# Shaping a minibinder against an Eimeriidae 5'-deoxynucleotidase

Target, the 5'-deoxynucleotidase or possibly one domain of it: MEGITQFLGFVGSIKRLKRAGWLRHIDSRDAESVGDHSFGVAAHFLALSDKDLCVNGQCADRSRCIMMALTHDLAESIVGDITPQDPVTPKEKAKREGEAIRTICSSLEKTRANELIELWEEYERGHSAEAQLVKDADKFDMIVQAYDYEQRYGVSLEEFFVSTETVFKTDTFKALSRNLRDKRNTWINSKP

Starting binder, 63 residues: SKEELLKRVYEILVFAFDFDYDKEGFRLLVKKFGNIDDEEIIEEYYADFKNLYENGEFYELFR

Predicted structure:
Amino acid sequence: MEGITQFLGFVGSIKRLKRAGWLRHIDSRDAESVGDHSFGVAAHFLALSDKDLCVNGQCADRSRCIMMALTHDLAESIVGDITPQDPVTPKEKAKREGEAIRTICSSLEKTRANELIELWEEYERGHSAEAQLVKDADKFDMIVQAYDYEQRYGVSLEEFFVSTETVFKTDTFKALSRNLRDKRNTWINSKP
Amino acid sequence: SKEELLKRVYEILVFAFDFDYDKEGFRLLVKKFGNIDDEEIIEEYYADFKNLYENGEFYELFR
Repeated sequence: MEGITQFLGFVGSIKRLKRAGWLRHIDSRDAESVGDHSFGVAAHFLALSDKDLCVNGQCADRSRCIMMALTHDLAESIVGDITPQDPVTPKEKAKREGEAIRTICSSLEKTRANELIELWEEYERGHSAEAQLVKDADKFDMIVQAYDYEQRYGVSLEEFFVSTETVFKTDTFKALSRNLRDKRNTWINSKP
Repeated sequence: SKEELLKRVYEILVFAFDFDYDKEGFRLLVKKFGNIDDEEIIEEYYADFKNLYENGEFYELFR
């Protein structure tokens, strides 16, 4: 039981860790945390229908998507967000995150630790239906949050919509993205 | 300038997307924020961006 409390300490860290991508646009007091984001990604899978969870004829396990979403950014409790000033290659970043997830899980019972590490590795590889959906949800959660900030704070976050125009791989998130962009375009055009 | 544009694009694509960006996202950002429509120039910028990114050399631009 002591090992579970140690694991939850890392969870607490991401609940306090502000997502760096917002901090140039949003007051730090208002910026979502990594924990907030992870909850948002997981929440997609509460709402999606069984049909929405099928990717090229392979239907994802809803519960596995939820667990993967909650796991995917745990490494940031140790690694944190890498800044533009950090001389870190993508390969070195992946290595640090792999070491971090193992450290985070090291105090857990072996079967639980192995399952969480496997979820993180499956997400990183990006091949399963579950991983493809969670990677898309990760990016979609970001533009949902961006739209919310634009409406609440009057800032322009156009770059996040421009950069994600073609990034979605699953039909489900392509459709969700189109719907959000149509809604945003209507809102933009209705402004005086 | 090219350096300012690539820094802006790097910040958007890398830190907001955690290194999970695509080439089309890069191209659209360069076209929109750089006002560049010449595809040869865009390809040159992409090659330079990839080289800096893959070698961990973007920090030089933020000094």

On one side of the site, the target's Ile82 to Lys93 stretch, rich in prolines, meets binder helices 1, 3 and 4. On the other, target Lys139, Met142 and the Glu158 to Val167 segment meet binder helices 1 and 2 and the loop between them. All structures and binding effects here are computed, and none is an experimental measurement. Each trial mutates the reference, meaning the best design so far, and is compared with it.

## The loop after helix 1 and its surroundings

In trial 1, p.Phe19Trp leaves predicted binding about where it was. The binder's Phe19 lies against target Pro90 and Lys93, whereas tryptophan touches only Lys93. The larger ring seems tolerated without adding anything, and it is not kept.

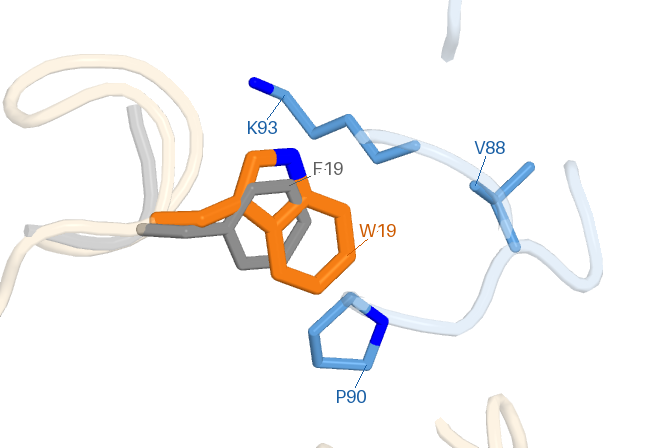
The p.Phe19Trp mutation, with the old side chain gray, the new one orange, and target Val88, Pro90 and Lys93 blue. In every panel, a dashed line is a polar contact in that particular model; the text goes by what most predictions agree on, which may be fewer bonds.

After p.Phe19Asn in trial 2, the binder is expected to bind far more loosely. A small amide replaces the ring beside target Pro90 and Lys93, but the variant cannot be placed reliably on the target, so there are no new contacts to explain the drop.

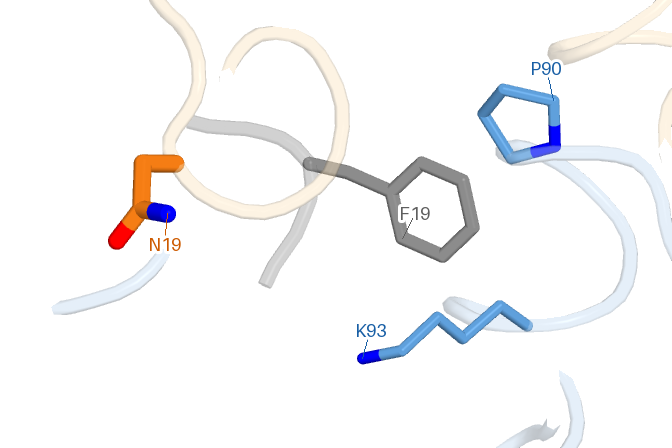
The p.Phe19Asn variant laid onto the reference pose, beside target Pro90 and Lys93.

Trial 3 brings p.Asp22Leu/p.Phe62Leu; the binder is now predicted to bind less readily. Its loop residue Asp22 gives up a hydrogen bond to target Thr166 and contact with Val167, and Phe62 in helix 4 gives up target Pro84 and Gln85. Neither leucine finds a lasting partner. Binder Phe15 also moves from target Ile82, Thr83 and Pro84 to Arg19, Gly21 and Trp22, suggesting a shifted pose.

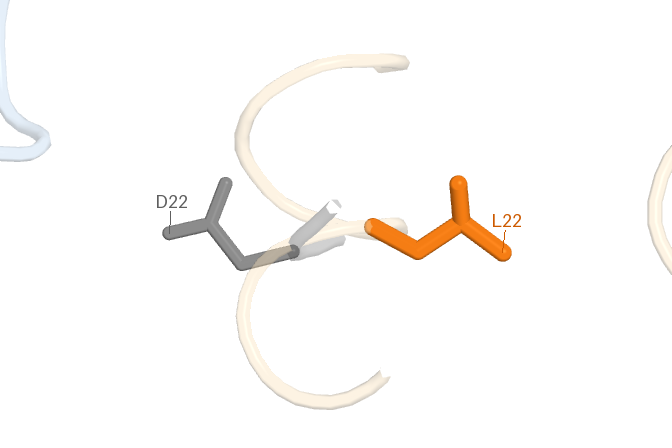
The p.Asp22Leu mutation, with the old binder laid onto the new pose and no target residue near enough to draw.

Placed in the reference in trial 4, p.Glu11Leu/p.Phe19Asp shifts modelled binding favorably, and both mutations carry forward. In helix 1, Leu11 drops the glutamate's salt bridge to target Arg24 but still touches that residue and adds Pro84. Asp19 makes no consistent contact, so a ring there is dispensable in this background. Nonpolar packing against the proline may supply the gain, though neither mutation is tested alone.

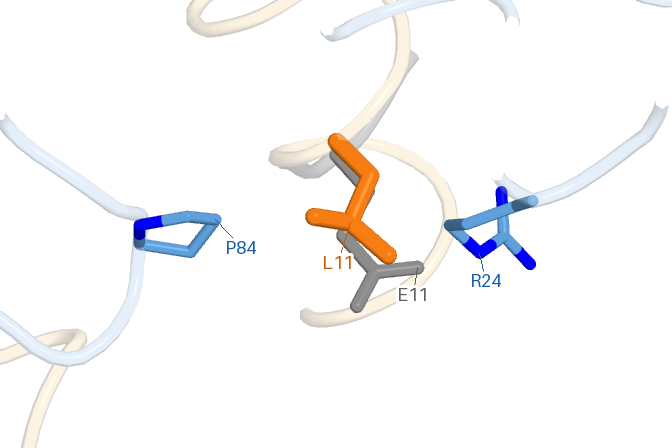
The p.Glu11Leu mutation beside target Arg24 and Pro84.

## The Pro87 loop and the Glu159 helix of the target

With p.Gly56Asn in trial 5, the binder is expected to bind more loosely. Its loop glycine only grazes target Pro87, Val88 and Thr89. Asparagine rests against all three and hydrogen-bonds to the backbone of Pro87 and Val88. These added contacts do not account for the loss.

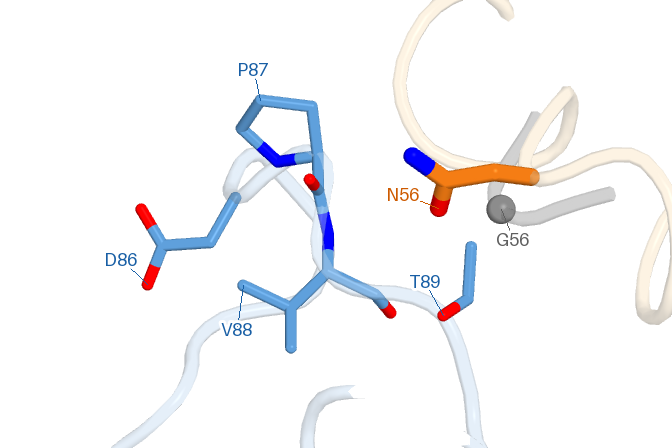
The p.Gly56Asn mutation beside target Asp86, Pro87, Val88 and Thr89.

Trial 6 introduces p.Phe17Leu/p.Leu29Pro; the binder is now predicted to bind far less readily. In the reference, Phe17 meets target Lys139, Met142 and Thr164, while Leu29 covers target Glu159, Val162 and Ser163. The variant has no dependable docking position. Proline may disrupt helix 2, and leucine may underfill the ring's place, but the effects cannot be separated.

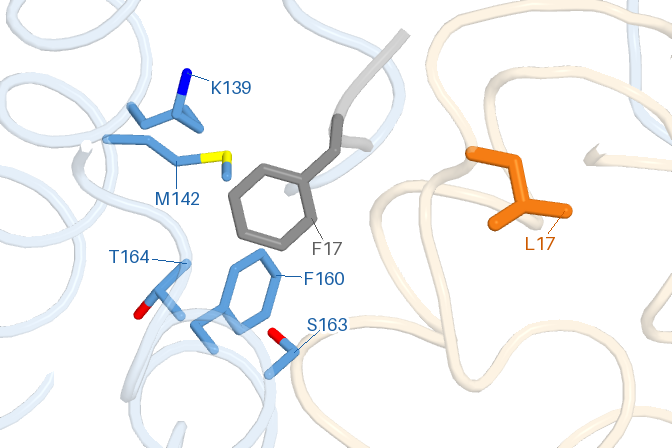
The p.Phe17Leu mutation laid onto the reference pose, near target Lys139, Met142, Phe160 and Thr164.

In trial 7, p.Ile12Leu shifts computed binding favorably and joins the reference. Both side chains reach from helix 1 to target Glu159 and Phe160. Leucine branches farther from the backbone, which may suit both the helix and this surface better. Meanwhile, target Lys139 trades contact with binder Phe17 for binder Asp20, which also nears the target's like-charged Asp138.

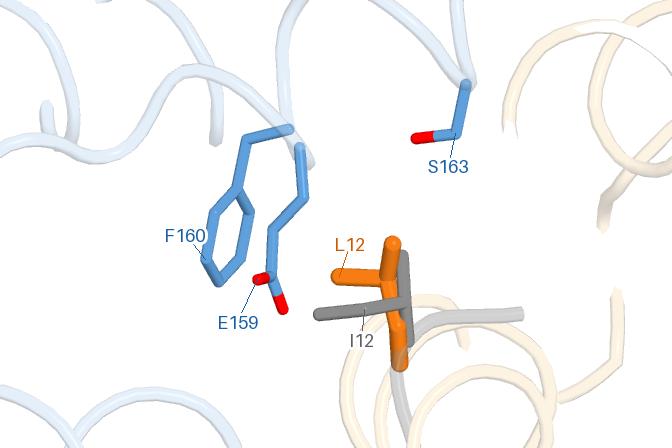
The p.Ile12Leu mutation beside target Glu159, Phe160 and Ser163.

## Binder helices 1 and 4 around target Pro84

After p.Phe15Tyr in trial 8, binding is expected to loosen. The binder's Phe15 sits on target Thr83 and Pro84, while tyrosine keeps Pro84 and exchanges Thr83 for Ala20. Binder Ala16 loses target Met142, and a new salt bridge from binder Asp19 to target Lys93 apparently does not compensate. The hydroxyl may disturb the ring's fit.

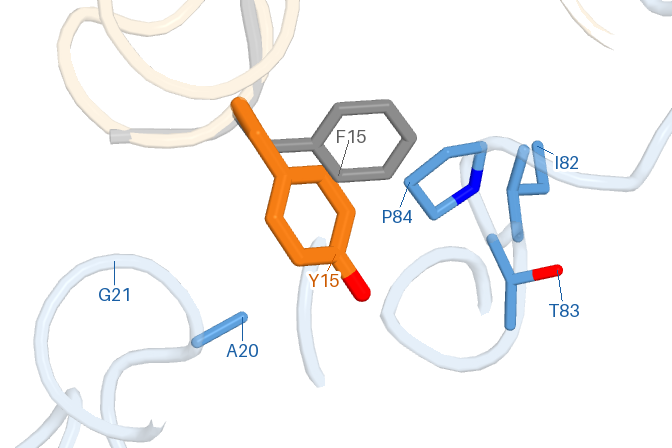
The p.Phe15Tyr mutation among target Ala20, Gly21, Ile82, Thr83 and Pro84.

Trial 9 applies p.Phe15Tyr/p.Ala16Gln; the modelled binder binds less readily. Tyr15 again meets target Ala20 and Pro84. Gln16 keeps the alanine's contacts with target Met142 and Phe160, adds Gly21 and hydrogen-bonds to Arg19. That longer polar reach is not enough to bring the tyrosine variant level with the reference.

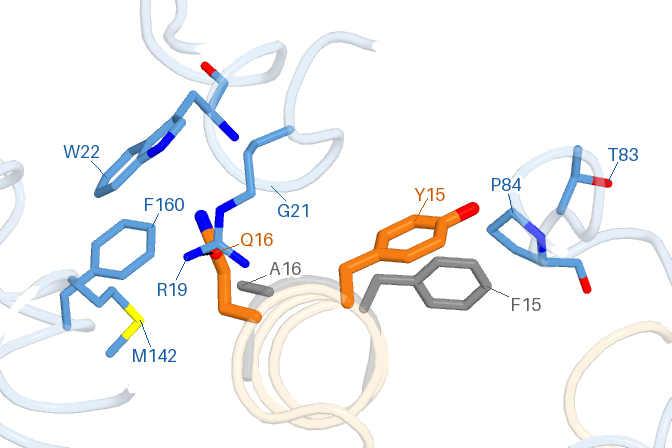
The p.Phe15Tyr/p.Ala16Gln pair near target Arg19, Gly21, Pro84, Met142 and Phe160.

In trial 10, p.Glu57Leu shifts predicted binding unfavorably. Neither side chain at this helix 4 position holds on to the target. Yet binder Phe15 leaves target Thr83 and Pro84 for Arg19, Gly21 and Trp22, much as in trial 3, and binder Ala16 loses target Phe160. The effect looks indirect, and local contacts do not reveal its cause.

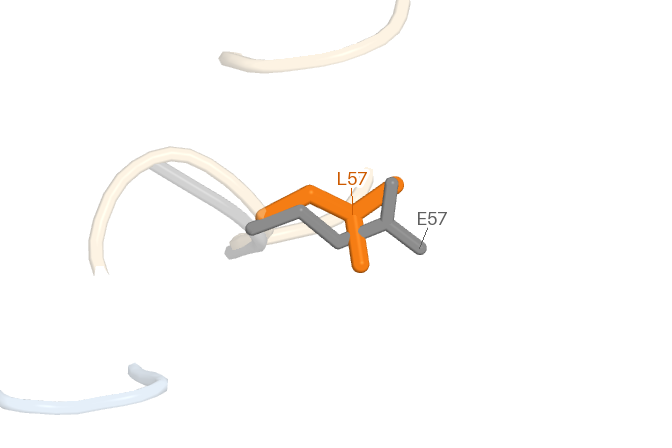
The p.Glu57Leu mutation, with no target residue close enough to show.

Given p.Phe15Tyr/p.Ala16Gln/p.Lys32Arg in trial 11, the binder is expected to bind more loosely. Tyr15 stays on target Thr83 and Pro84 and hydrogen-bonds to the Thr83 backbone, while Gln16 bonds to the backbone of target Gly21. In helix 2, Arg32 preserves the lysine's salt bridge to target Glu158 but loses Val162. Burying polar groups costs them their bonds to water, which the new hydrogen bonds may not repay.

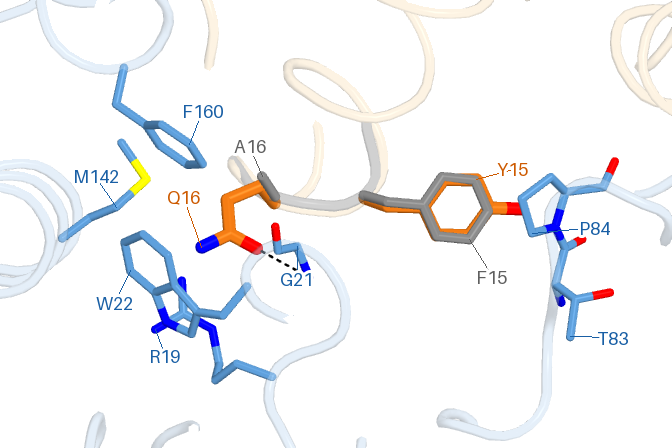
The p.Phe15Tyr and p.Ala16Gln mutations near target Gly21, Thr83, Pro84, Met142 and Phe160.

## Binder helix 2 and the loop before helix 4

Trial 12 combines p.Leu28Asn/p.Lys32Arg/p.Gly56Asn; the binder is now predicted to bind more readily and becomes the reference. Position 28 moves from target Glu165 to Val162, Arg32 keeps both the Glu158 salt bridge and the Val162 contact, and Asn56 leans on target Thr89. Binder Phe17 regains target Lys139, while binder Tyr10 loses Pro84 and binder Ala16 loses Met142 and Phe160. Asn56 alone is unfavorable in trial 5, so either its effect depends on context or its partners outweigh it.

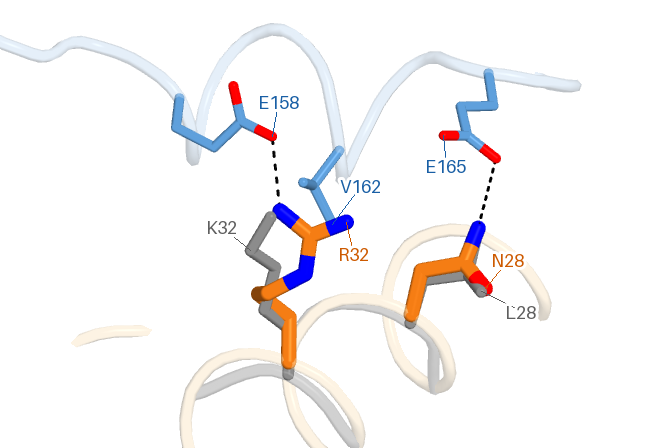
The p.Leu28Asn and p.Lys32Arg mutations beside target Glu158, Val162 and Glu165.

Placed in this reference in trial 13, p.Asn56Ala leaves computed binding essentially unchanged. Alanine touches target Pro87 and Val88 as well as Thr89, so the amide seems unnecessary. Elsewhere, binder Tyr10 recovers target Pro84, but binder Tyr59 loses Asp86, and binder Asp18 approaches the target's acidic Asp73 and Glu76. Asn56 stays.

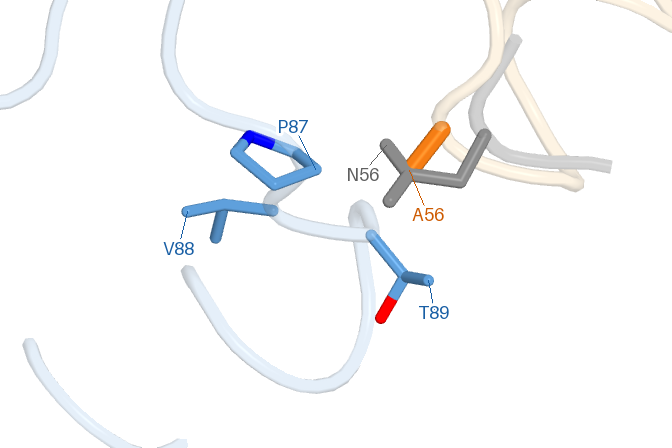
The p.Asn56Ala mutation beside target Pro87, Val88 and Thr89.

After p.Asn56Gln/p.Phe62Lys in trial 14, the binder is expected to bind much more loosely. Gln56 retains target Thr89, but Lys62 abandons the surface of target Pro84 and Gln85 that phenylalanine covers. Aromatic rings stack well on proline, making the lost ring the likelier cause. Trial 3 agrees, although neither trial isolates position 62.

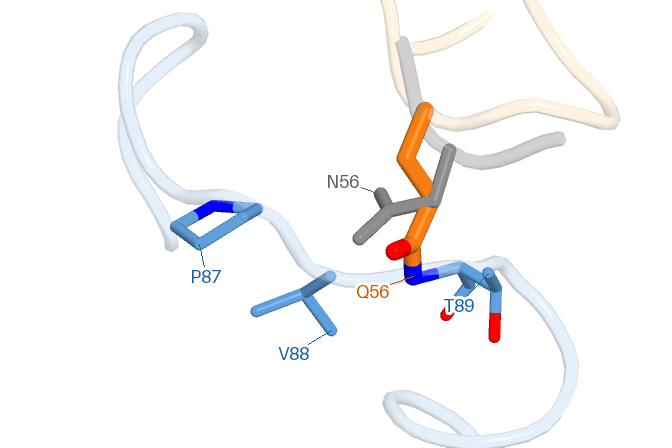
The p.Asn56Gln mutation beside target Pro87, Val88 and Thr89.

## The nonpolar face of binder helix 1

Trial 15 makes p.Leu12His/p.Leu13Ala; the modelled binder now binds far less readily. His12 keeps target Glu159 and Phe160 and hydrogen-bonds to Glu159 and Ser163, while Ala13 loses the leucine's faint touch on Ser163. Binder Phe15 parts from target Thr83, and binder Phe17 from target Phe160. Polar bonds seem a poor exchange for nonpolar fit, though trimming Leu13 could also weaken the binder's own packing.

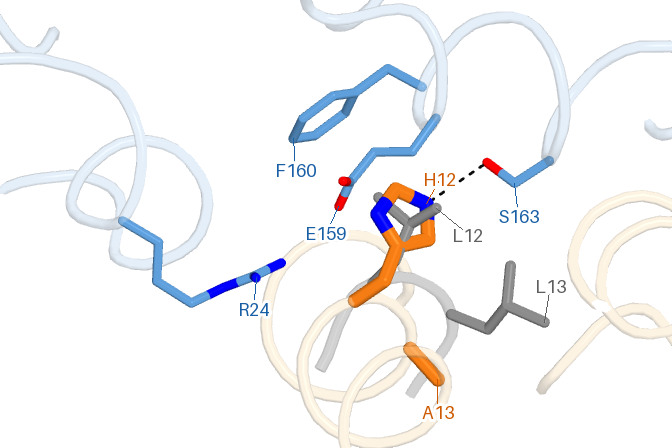
The p.Leu12His/p.Leu13Ala pair near target Arg24, Glu159, Phe160 and Ser163.

In trial 16, the reversion p.Leu12Ile shifts predicted binding very unfavorably. Isoleucine still meets target Glu159 and Phe160, although binder Phe33 loses target Val162. The direction matches trial 7 and suggests that side-chain shape matters here, but the contacts hardly explain so large a drop.

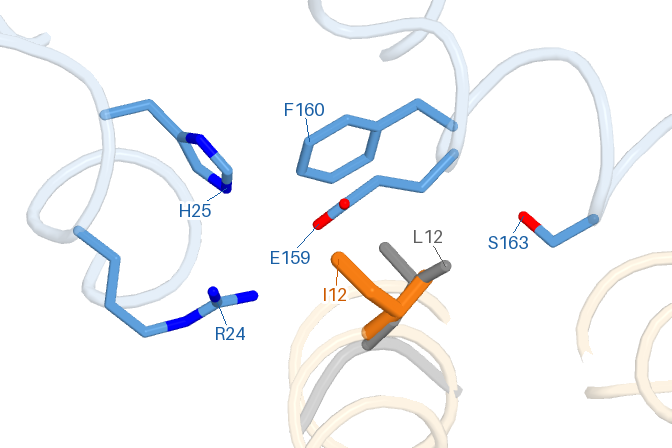
The p.Leu12Ile mutation near target Arg24, His25, Glu159, Phe160 and Ser163.

After p.Phe15Trp in trial 17, the binder is expected to bind more loosely. Tryptophan keeps target Thr83 and Pro84 and adds Ile82, while binder Phe17 loses target Lys139. As with tyrosine, a bigger side chain may unsettle the seating of helix 1.

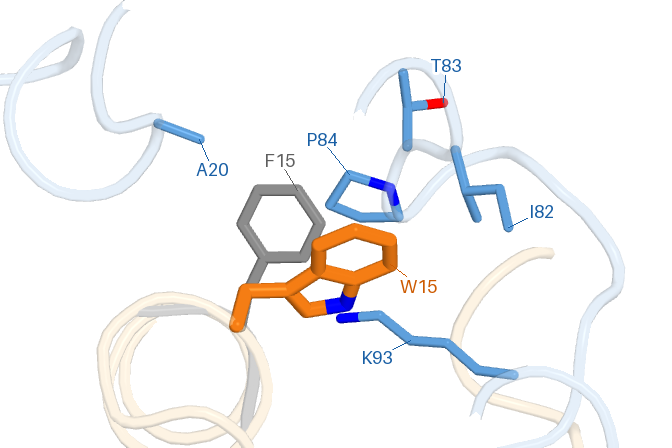
The p.Phe15Trp mutation among target Ala20, Ile82, Thr83, Pro84 and Lys93.

## The whole interface

The best design comes from trial 12 and carries p.Glu11Leu/p.Ile12Leu/p.Phe19Asp/p.Leu28Asn/p.Lys32Arg/p.Gly56Asn. It is predicted to bind far better than the starting binder, with a confidently modelled interface.

Its sequence: SKEELLKRVYLLLVFAFDDDYDKEGFRNLVKRFGNIDDEEIIEEYYADFKNLYENNEFYELFR

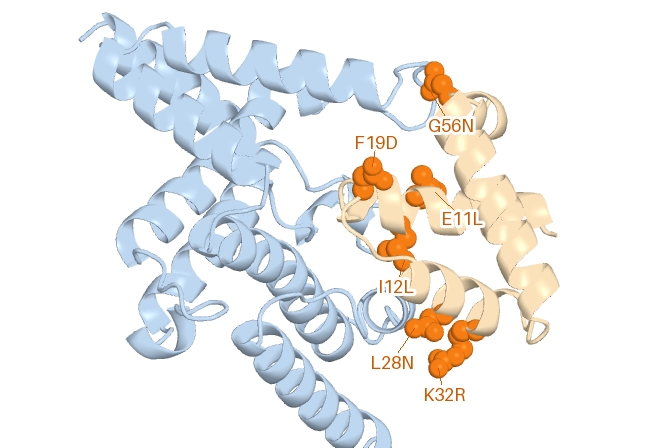
The final complex, with the target pale blue, the binder pale orange and side chains that differ from the start as orange spheres.

The predictions favor a nonpolar face on binder helix 1: Leu11 against target Arg24 and Pro84, Leu12 against Glu159 and Phe160, Phe15 against Thr83 and Pro84, and Phe17 against Lys139, Met142, Phe160 and Thr164. The clearest preferences are leucine over isoleucine at 12 and phenylalanine over larger aromatics at 15. Combined mutations also argue, less directly, for keeping the binder's aliphatic Leu29, aromatic Phe62 and hydrogen-bonding Asp22.

Around that core, the favored design forms salt bridges from binder Arg8, Asp18, Asp20 and Arg32 to target Glu159, Lys93, Lys139 and Glu158, respectively. Binder positions 19 and 56 accept some variety, depending on their background, although asparagine at 19 fares very poorly. The predictions argue against leucine at 57 and, less directly, proline in helix 2. They also discourage trading nonpolar fit for extra hydrogen bonds, which repeatedly appear here without improving modelled binding.